# Side-chain changes in a minibinder against a bacterial spermine/spermidine acetyltransferase

A valine on a helix of this bacterial spermine/spermidine acetyltransferase offers a binder a hydrophobic knob beside two aspartates. The site continues across strands bearing an arginine and a tyrosine to a glycine-serine loop. All structures and binding effects described here are computed, with none measured.

Target sequence: MNDIVQVHHVDASLREAVIALAVQPGQDIFVGTVADSLADVAVCSGSEALALLEKGEVVGYVRIDRTAAALAADALAVDAVALRSFLIDARHQGRGLGTHALGAIAGYVAGRHPDRKRILLTVNVRNEGAIRAYARAGYVDSGTLYHVGSAGPQRVLWSPLPPSNPPETS

Starting binder, 70 residues: VSEELKKQHEETVEEFKKLFGEDALAIYDEGFRGATAYLKKKAKENFTKEQKKLVKKAEKLAKKIQKAAQ

The two are predicted to dock like this:
Amino acid sequence: MNDIVQVHHVDASLREAVIALAVQPGQDIFVGTVADSLADVAVCSGSEALALLEKGEVVGYVRIDRTAAALAADALAVDAVALRSFLIDARHQGRGLGTHALGAIAGYVAGRHPDRKRILLTVNVRNEGAIRAYARAGYVDSGTLYHVGSAGPQRVLWSPLPPSNPPETS
Amino acid sequence: VSEELKKQHEETVEEFKKLFGEDALAIYDEGFRGATAYLKKKAKENFTKEQKKLVKKAEKLAKKIQKAAQ
């Protein structure tokens, strides 16, 4: 475990900490609440709620869905894991932690779901900061827009997963 | 969260798709509670009785899920 960010399932011991993560003003319309995400995971097969830790401290949260068909209707969704509700605590932003977290998430997904080939996500077209952050992390704009909800259109981005040759970690 | 709540959630999601078409896609970005709130906001404008009933049912279900998932 050489990653700056470690990935753990959200269990009872981590629940309060992930719910308490601070969202920057204006970002709540792009992410939603962690409490809502946890409730969704509880009723959705193939979903996992993951805490992101730095030196034992919860600094972020992400939901993954084993299938991405709902986010893209075509070949990009085949063999893809969907990344949802990705959040780095506002008090920890600005240090590149998001990029480290995305790398750790990709490693986790590759080990946990070796049959998958890519991560797929959406990001609001108005969230220019997040779009640039995903681009720096190697995510590619599919050229497809996803029209959802009250916040307006989302860009569909994707990244290939790293090879899953190492033994499974858990 | 009980298997009954999971089943009720799945059935309600399918009803959203039937009655709201593309607006039901909000479930995948905003989650069930968020999508229900989004659709409730839109219902003030021009929804049928059936759509309004479904949103009300979904609000109750979302509260049950939240409580069970705590």
């Amino acid at each position: 475990m050489n990653d700056i960010v470690q990935v753990h399932h959200v269990d009872a011991s981590l629940r309060e900490a992930v719910i308490a993560l601070a969202v920057q003003p204006g970002q709540d319309i792009f992410v939603g609440t962690v409490a809502d995400s946890l409730a969704d995971v509880a009723v959705c097969s193939g979903s996992e709620a993951l805490a992101l830790l730095e030196k034992g401290e919860v600094v972020g949260y992400v939901r993954i869905d084993r299938t991405a068909a709902a986010l893209a209707a075509d070949a990009l969704a085949v063999d893809a894991v969907a990344l949802r509700s990705f959040l780095i605590d506002a008090r920890h932003q600005g240090r590149g932690l998001g990029t480290h977290a995305l790398g750790a998430i990709a490693g986790y997904v590759a080990g946990r779901h070796p049959d998958r080939k890519r991560i797929l996500l959406t990001v609001n077209v108005r969230n220019e900061g997040a779009i640039r952050a995903y681009a720096r992390a190697g995510y590619v704009d599919s050229g497809t827009l996803y029209h959802v909800g009250s916040a307006g259109p989302q860009r569909v981005l994707w990244s290939p997963l790293p090879p899953s040759n190492p033994p499974e970690t858990s | 969260v009980s298997e009954e709540l999971k089943k009720q959630h799945e059935e309600t999601v399918e009803e959203f798709k039937k009655l709201f078409g593309e607006d039901a896609l909000a479930i995948y970005d905003e989650g069930f509670r968020g999508a229900t709130a989004y659709l409730k906001k839109k219902a003030k404008e021009n929804f049928t009785k059936e759509q309004k009933k479904l949103v009300k049912k979904a609000e109750k279900l979302a509260k049950k899920i939240q409580k069970a998932a705590q």

Each step modifies the baseline, the best design so far, beginning with this binder.

## Step 1: I27V and I65P

With I27V in helix 2 and I65P in helix 4, the binder ranks far lower. Its Ile27 only grazes target Arg84, whereas Ile65 rests on target Ala39 and Val43. The variant has no reliable placement. Proline lacks the amide hydrogen a helix needs, so it may distort helix 4 as well as remove packing. The baseline stays.

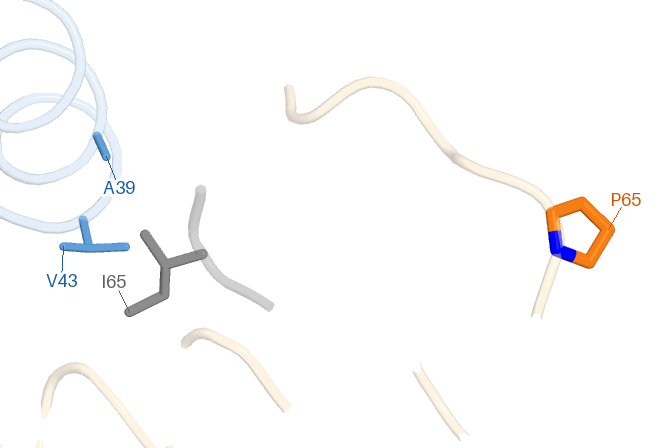
I65P overlaid on the baseline pose, with the old side chain gray, the new one orange, and target Ala39 and Val43 blue. Each close-up shows one of several predicted models, with close polar atoms joined by dashes; some don't hold up in repeat predictions, and the text doesn't count them.

## Step 2: Y28F and R33G

Predicted affinity is much lower with Y28F and R33G, and both are dropped. Binder Tyr28, in helix 2, lies against target Ala70 and has a backbone hydrogen bond to target Arg84. Binder Arg33, in helix 3, forms a salt bridge with target Asp36. Phenylalanine could plausibly keep the Tyr28 contacts, while glycine loses the charge and loosens the helix, but no dependable complex emerges to check this.

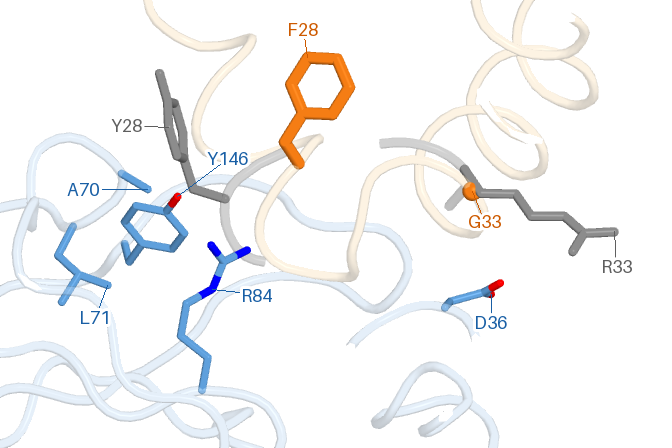
Y28F and R33G with target Asp36, Ala70 and Arg84.

## Step 3: I27W and D29S

The helix 2 changes I27W and D29S are predicted to be tolerated, ranking about level with the baseline. Binder Trp27 finds no lasting contact. Ser29 hydrogen-bonds to and rests on target Tyr146, which Asp29 only brushes, and binder His9 gains a hydrogen bond to the backbone of target Val43. These contacts bring no net benefit, so neither change is kept.

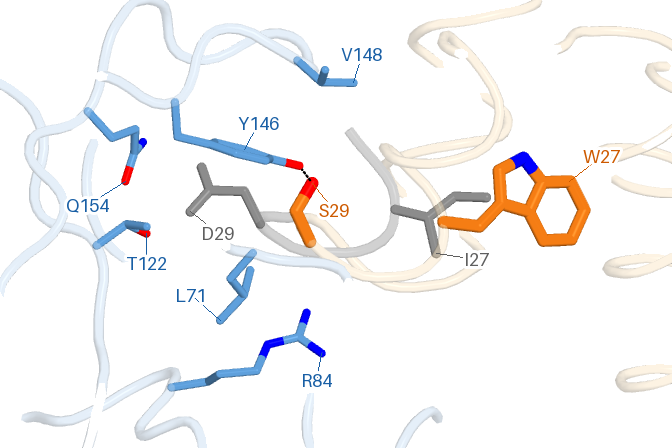
D29S and I27W with target Arg84, Thr122, Tyr146 and Gln154.

## Step 4: E30Q and R33E

The E30Q and R33E variant is expected to be a much weaker binder and is set aside. In the baseline, helix 2 residue Glu30 touches target Gly149 and hydrogen-bonds to the backbone of target Ser150. Glutamine removes its charge, while binder Glu33 would put an acid opposite target Asp36. Repulsion is a reasonable inference, although the variant's position is uncertain.

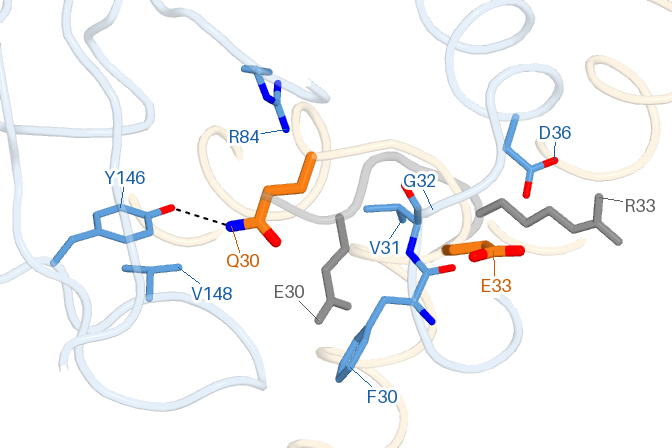
E30Q and R33E with target Asp36, Arg84, Tyr146 and Val148.

## Step 5: H9R and I65M

Together, H9R and I65M are predicted to be severely damaging, leaving the baseline in place. Binder His9, in helix 1, and Ile65 converge on target Val43, and the variant finds no convincing pose. Methionine preserves hydrophobic character, so a long, charged arginine beside the valine seems the likelier problem.

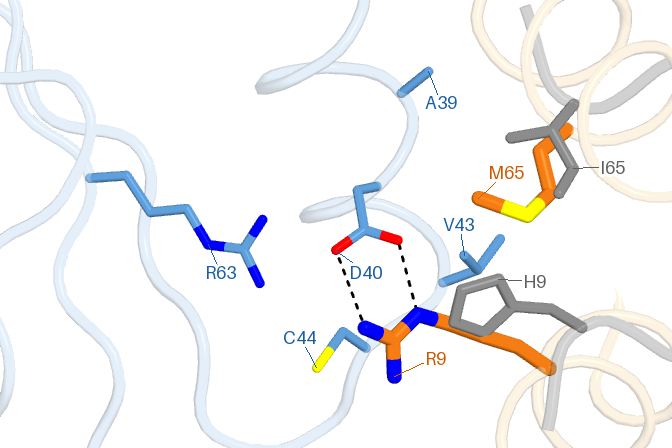
H9R and I65M with target Ala39, Asp40, Val43 and Cys44.

## Step 6: F32H and R33T

Changing helix 3 with F32H and R33T gives a design far inferior by the score, which is discarded. Baseline Phe32 has a backbone hydrogen bond to target Asp40, next to the pairing of binder Arg33 with target Asp36. Threonine cannot form that salt bridge, and histidine may alter how the helix sits. Either could explain the lack of a settled pose.

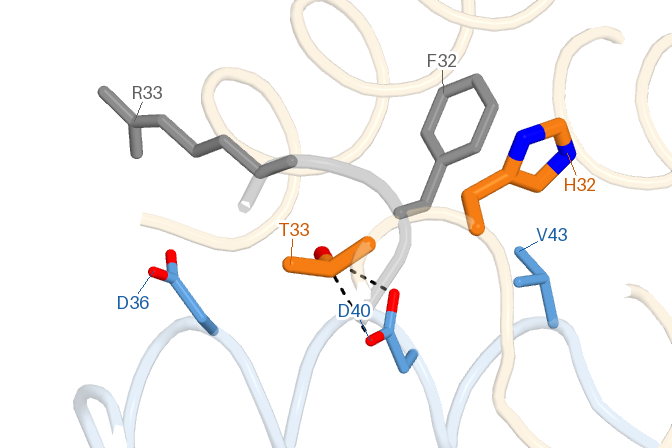
R33T and F32H with target Asp36, Asp40 and Val43.

## Step 7: V1G and Y38Q

V1G with Y38Q ranks far lower and is not retained. The binder's terminal Val1 contacts target Ala42, and Tyr38 in helix 3 covers target Gly149 and Ser150. A flat ring suits the exposed backbone around a glycine. Both changes remove packing surface, which may be why the variant cannot be placed reliably.

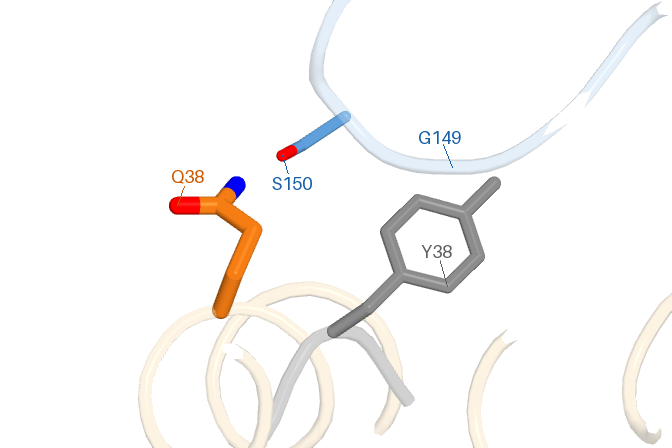
Y38Q overlaid on the baseline pose beside target Gly149 and Ser150.

## Step 8: H9D and D29E

After H9D and D29E, predicted affinity is sharply lower, so the baseline holds. Aspartate replaces the binder ring lying on target Val43 with a small charged group. Glutamate lengthens binder Asp29, which already skims target Arg84, Thr122, Tyr146, Val148 and Gln154. Lost packing and crowding are both possible, with no trustworthy pose to distinguish them.

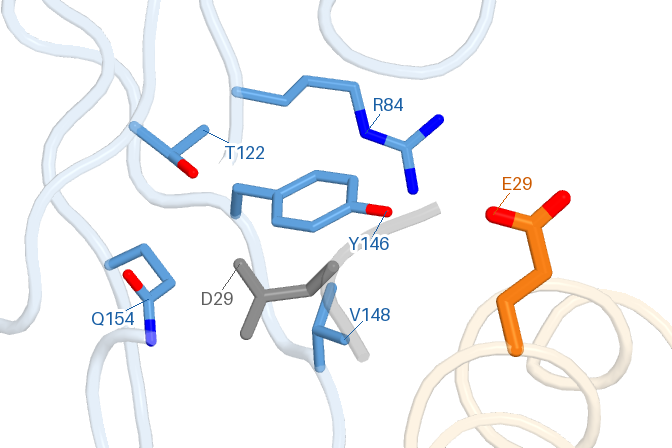
D29E overlaid on the baseline pose among target Arg84, Thr122, Tyr146, Val148 and Gln154.

## Step 9: E30L and Y38F

The design carrying E30L and Y38F is expected to be a stronger binder and becomes the baseline. Binder Leu30 gives up the glutamate's loop contacts, while Phe38 still covers target Gly149 and Ser150, so that packing needs no hydroxyl. Elsewhere, binder Leu25 now presses against target Tyr146, and binder Tyr28 against target Leu71 and Arg84. Closer seating of helix 2 may outweigh the lost hydrogen bond, though neither change can be credited alone.

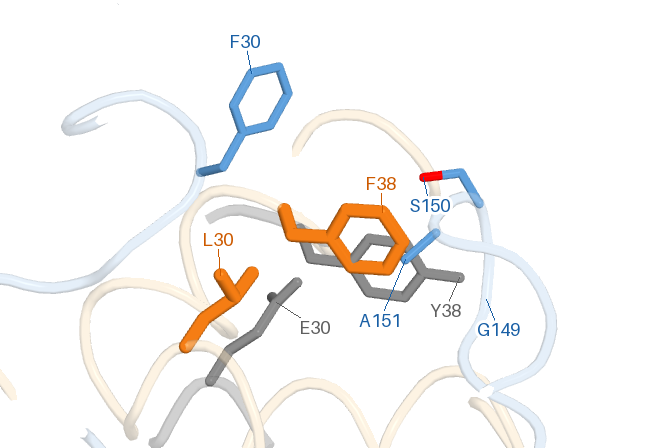
E30L and Y38F with target Gly149, Ser150 and Ala151.

## Step 10: L30E and R33Y

Combining L30E with R33Y is predicted to be highly damaging, and neither is kept. Baseline Leu30 has no stable contact, and binder Arg33 now only brushes target Asp36. Glutamate at position 30 is compatible with the starting pose, so suspicion for the poorly defined complex falls on tyrosine. Even a loosely placed positive charge may help beside the target's acidic helix.

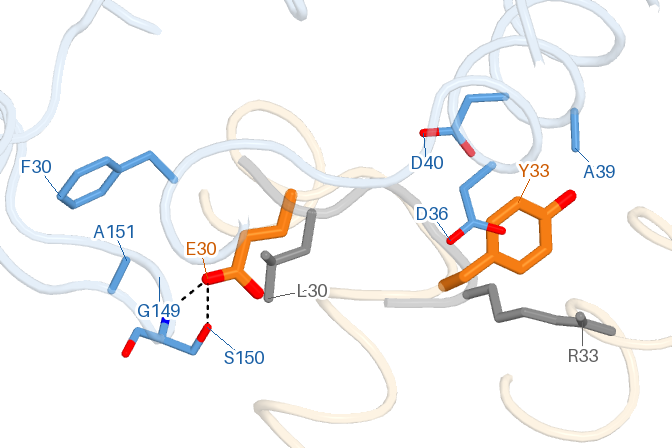
L30E and R33Y with target Asp36, Asp40, Gly149 and Ser150.

## Step 11: H9L and D23E

H9L and D23E make the design far inferior by the score, and the baseline stands. Binder His9 leans on target Val43, while Asp23 in helix 2 scarcely reaches target Gly149. Leucine should suit a valine and glutamate keeps the charge, so these contacts do not readily explain why no clear pose survives.

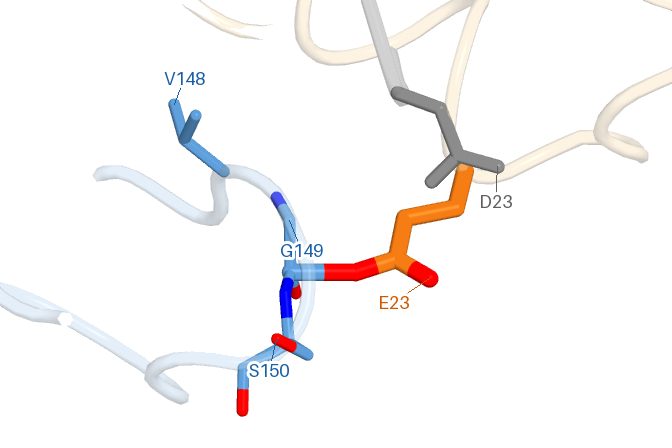
D23E with target Val148, Gly149 and Ser150.

## Step 12: F32W and Q66G

The pair F32W and Q66G ranks much lower and is dropped. Tryptophan adds bulk where the binder's backbone bonds to target Asp40. Glycine removes the hydrogen bond from binder Gln66 to target Asp36 and may destabilize helix 4. Both could loosen the hold on the acidic helix, though the variant's placement is unresolved.

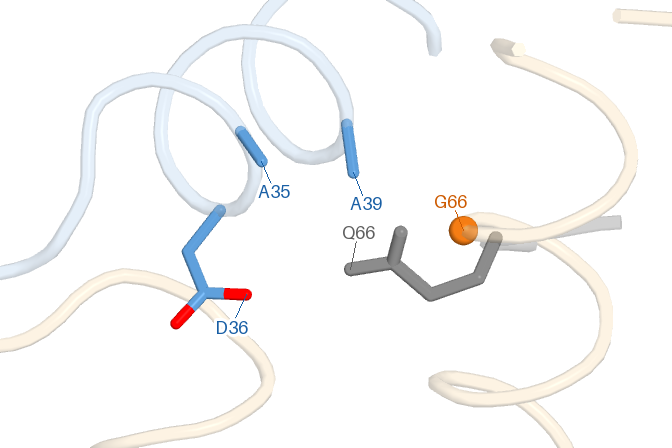
Q66G with target Ala35, Asp36 and Ala39.

## Step 13: F38A and Q66E

A far weaker binder is expected from F38A and Q66E, so neither carries forward. Alanine strips away the ring covering target Gly149 and Ser150. Glutamate replaces an amide that can donate a hydrogen bond to target Asp36 with a like charge. Without a credible pose, the two possible costs remain inferences.

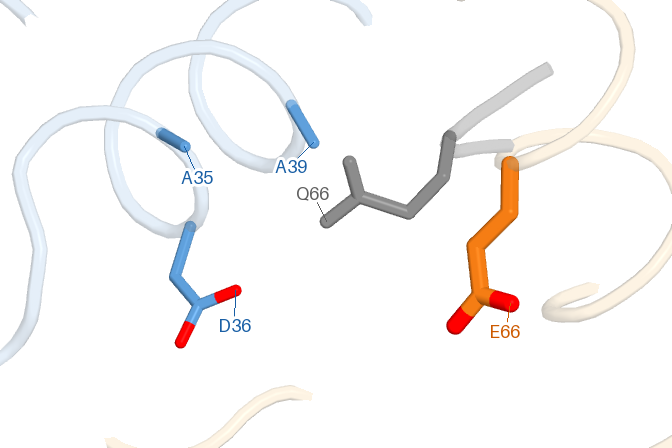
Q66E with target Ala35, Asp36 and Ala39.

## Step 14: D29T and I65M

Predicted affinity is higher with D29T and I65M, and both enter the baseline. Before the change, binder Asp29 contacts target Val148 and hydrogen-bonds to target Gln154; Thr29 simply rests against Gln154. Binder Met65 keeps target Ala39 and Val43 and also reaches Asp40.

Binder Leu5 joins the packing on target Val43, and binder Gln66 bonds to the backbone of target Ala35, although binder Phe38 loses target Gly149. A flexible hydrophobe and less charge near the strands may both help. The result also points to H9R as the likelier liability in step 5.

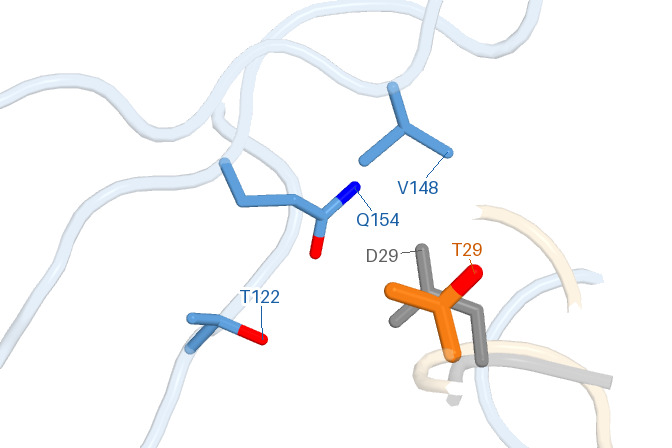
D29T with target Thr122, Val148 and Gln154.

## Step 15: L30E and F47G

L30E with the loop change F47G is predicted to be advantageous, giving a new baseline. Binder Leu30 only skims target Ile29 and Gly32. Glu30 lies along target Gly149 and Ser150, hydrogen-bonding to the Ser150 side chain and the backbones of Ser150 and Ala151. A carboxylate suits such a cluster of donors.

Binder Phe38 regains target Gly149, while binder Leu25, Tyr28 and Thr29 lose packing on target Tyr146, Leu71 and Gln154, respectively. Position 47 has no persistent target contact before or after, though an indirect effect is possible. Given steps 9 and 10, the glutamate's value probably depends on its surroundings.

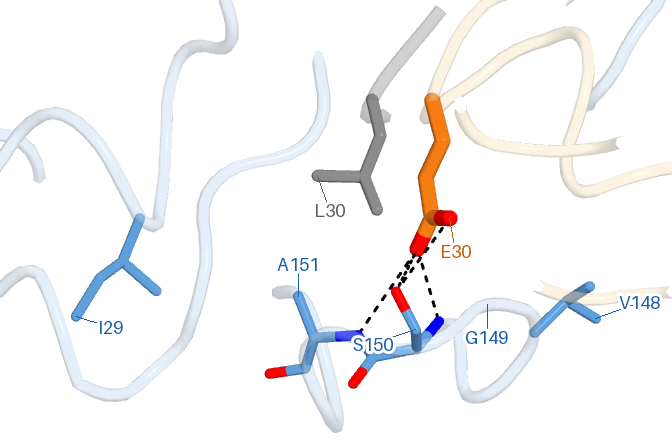
L30E with target Ile29, Gly149, Ser150 and Ala151.

## Step 16: Q66V and A69Q

With Q66V and A69Q in helix 4, predicted affinity is essentially unchanged, and the baseline remains. Binder Val66 loses the hydrogen bond to target Asp36 and only grazes that residue and Ala39. Binder Gln69, like the alanine, contacts target Ala39 and bonds through its backbone to target Arg15. The Gln66 bond appears dispensable here, unless the second change compensates.

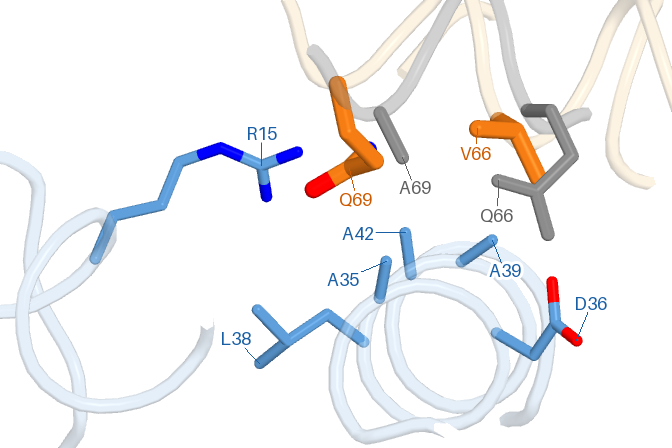
A69Q and Q66V with target Arg15, Asp36 and Ala39.

## Step 17: G31Y and Q66R

The G31Y and Q66R variant ranks far lower and is set aside. Binder Gly31, in the loop between helices 2 and 3, lightly touches target Asp40 and Arg84, so a large ring may not fit. Arginine at binder position 66 could in principle pair with target Asp36, but its length may be awkward. No reliable pose settles the question.

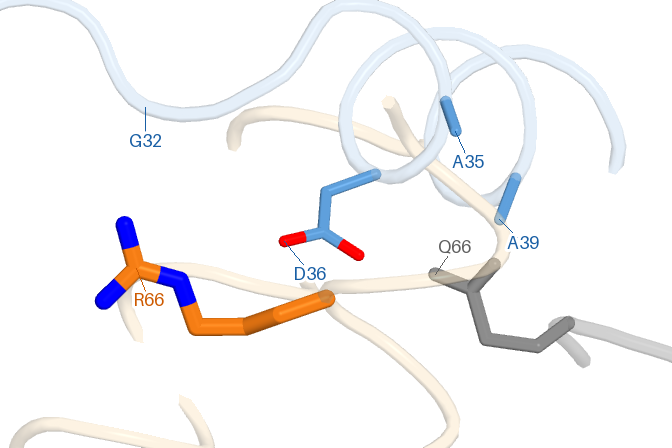
Q66R overlaid on the baseline pose near target Gly32, Ala35, Asp36 and Ala39.

## Step 18: A26T and G31N

A26T and G31N are predicted to be tolerated, with about the same rank, and are not adopted. Binder Thr26, in helix 2, brushes target Val148 and Gly149 as alanine does. Binder Asn31 adds packing and a hydrogen bond with target Asp36, and binder Leu25 regains target Tyr146. Binder Glu30 gains a backbone bond to target Arg84 but loses its packing against target Gly149 and Ser150. The gains and losses may cancel.

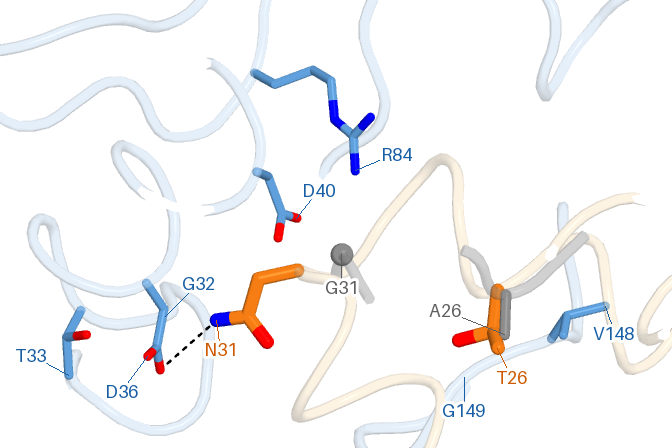
G31N and A26T with target Asp36, Asp40, Arg84, Val148 and Gly149.

## The design with D29T, Y38F, F47G and I65M

The best design overall is the baseline from step 15. It ranks far higher than the start, and its interface is predicted with confidence.

Final sequence: VSEELKKQHEETVEEFKKLFGEDALAIYTEGFRGATAFLKKKAKENGTKEQKKLVKKAEKLAKKMQKAAQ

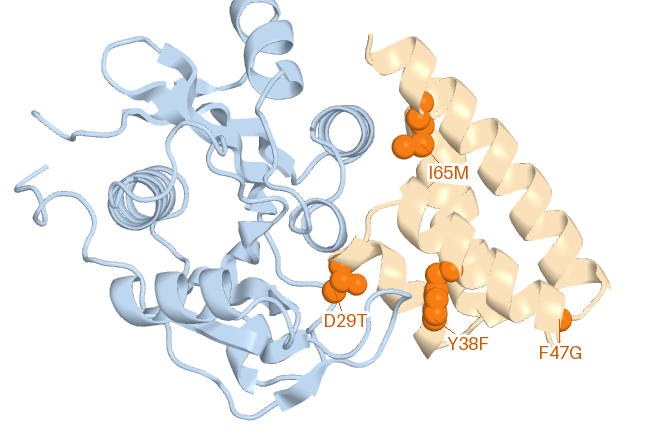
The whole final complex, with the target pale blue, the binder pale orange, and side chains that differ from the start as orange spheres.

## What this target wants from a binder

Because changes come in pairs, preferences at single positions are inferences. Around target Val43, the predictions favor packing from binder Leu5, Lys6, His9 and Met65, with the methionine also covering target Ala39. Every variant replacing His9 ranks far lower, as does the one with proline at position 65.

At the target's acidic helix, they favor binder Arg33 opposite target Asp36, and binder Phe32 with its backbone bond to target Asp40. No variant replacing either holds up. Binder Gln66 also bonds to Asp36; valine there is tolerated in one pairing, while glycine, glutamate and arginine appear only in much poorer designs.

Along the strands, the favored binder offers backbone bonds from Ile27 and Tyr28 to target Arg84, and a small neutral Thr29 against target Thr122 and Tyr146. At target Gly149 and Ser150, it presents an aromatic ring at position 38 and, in the final context, a hydrogen-bonding glutamate at position 30. The predictions argue against removing that ring, placing a longer acid at binder position 29, or putting a bulky aromatic at binder position 31.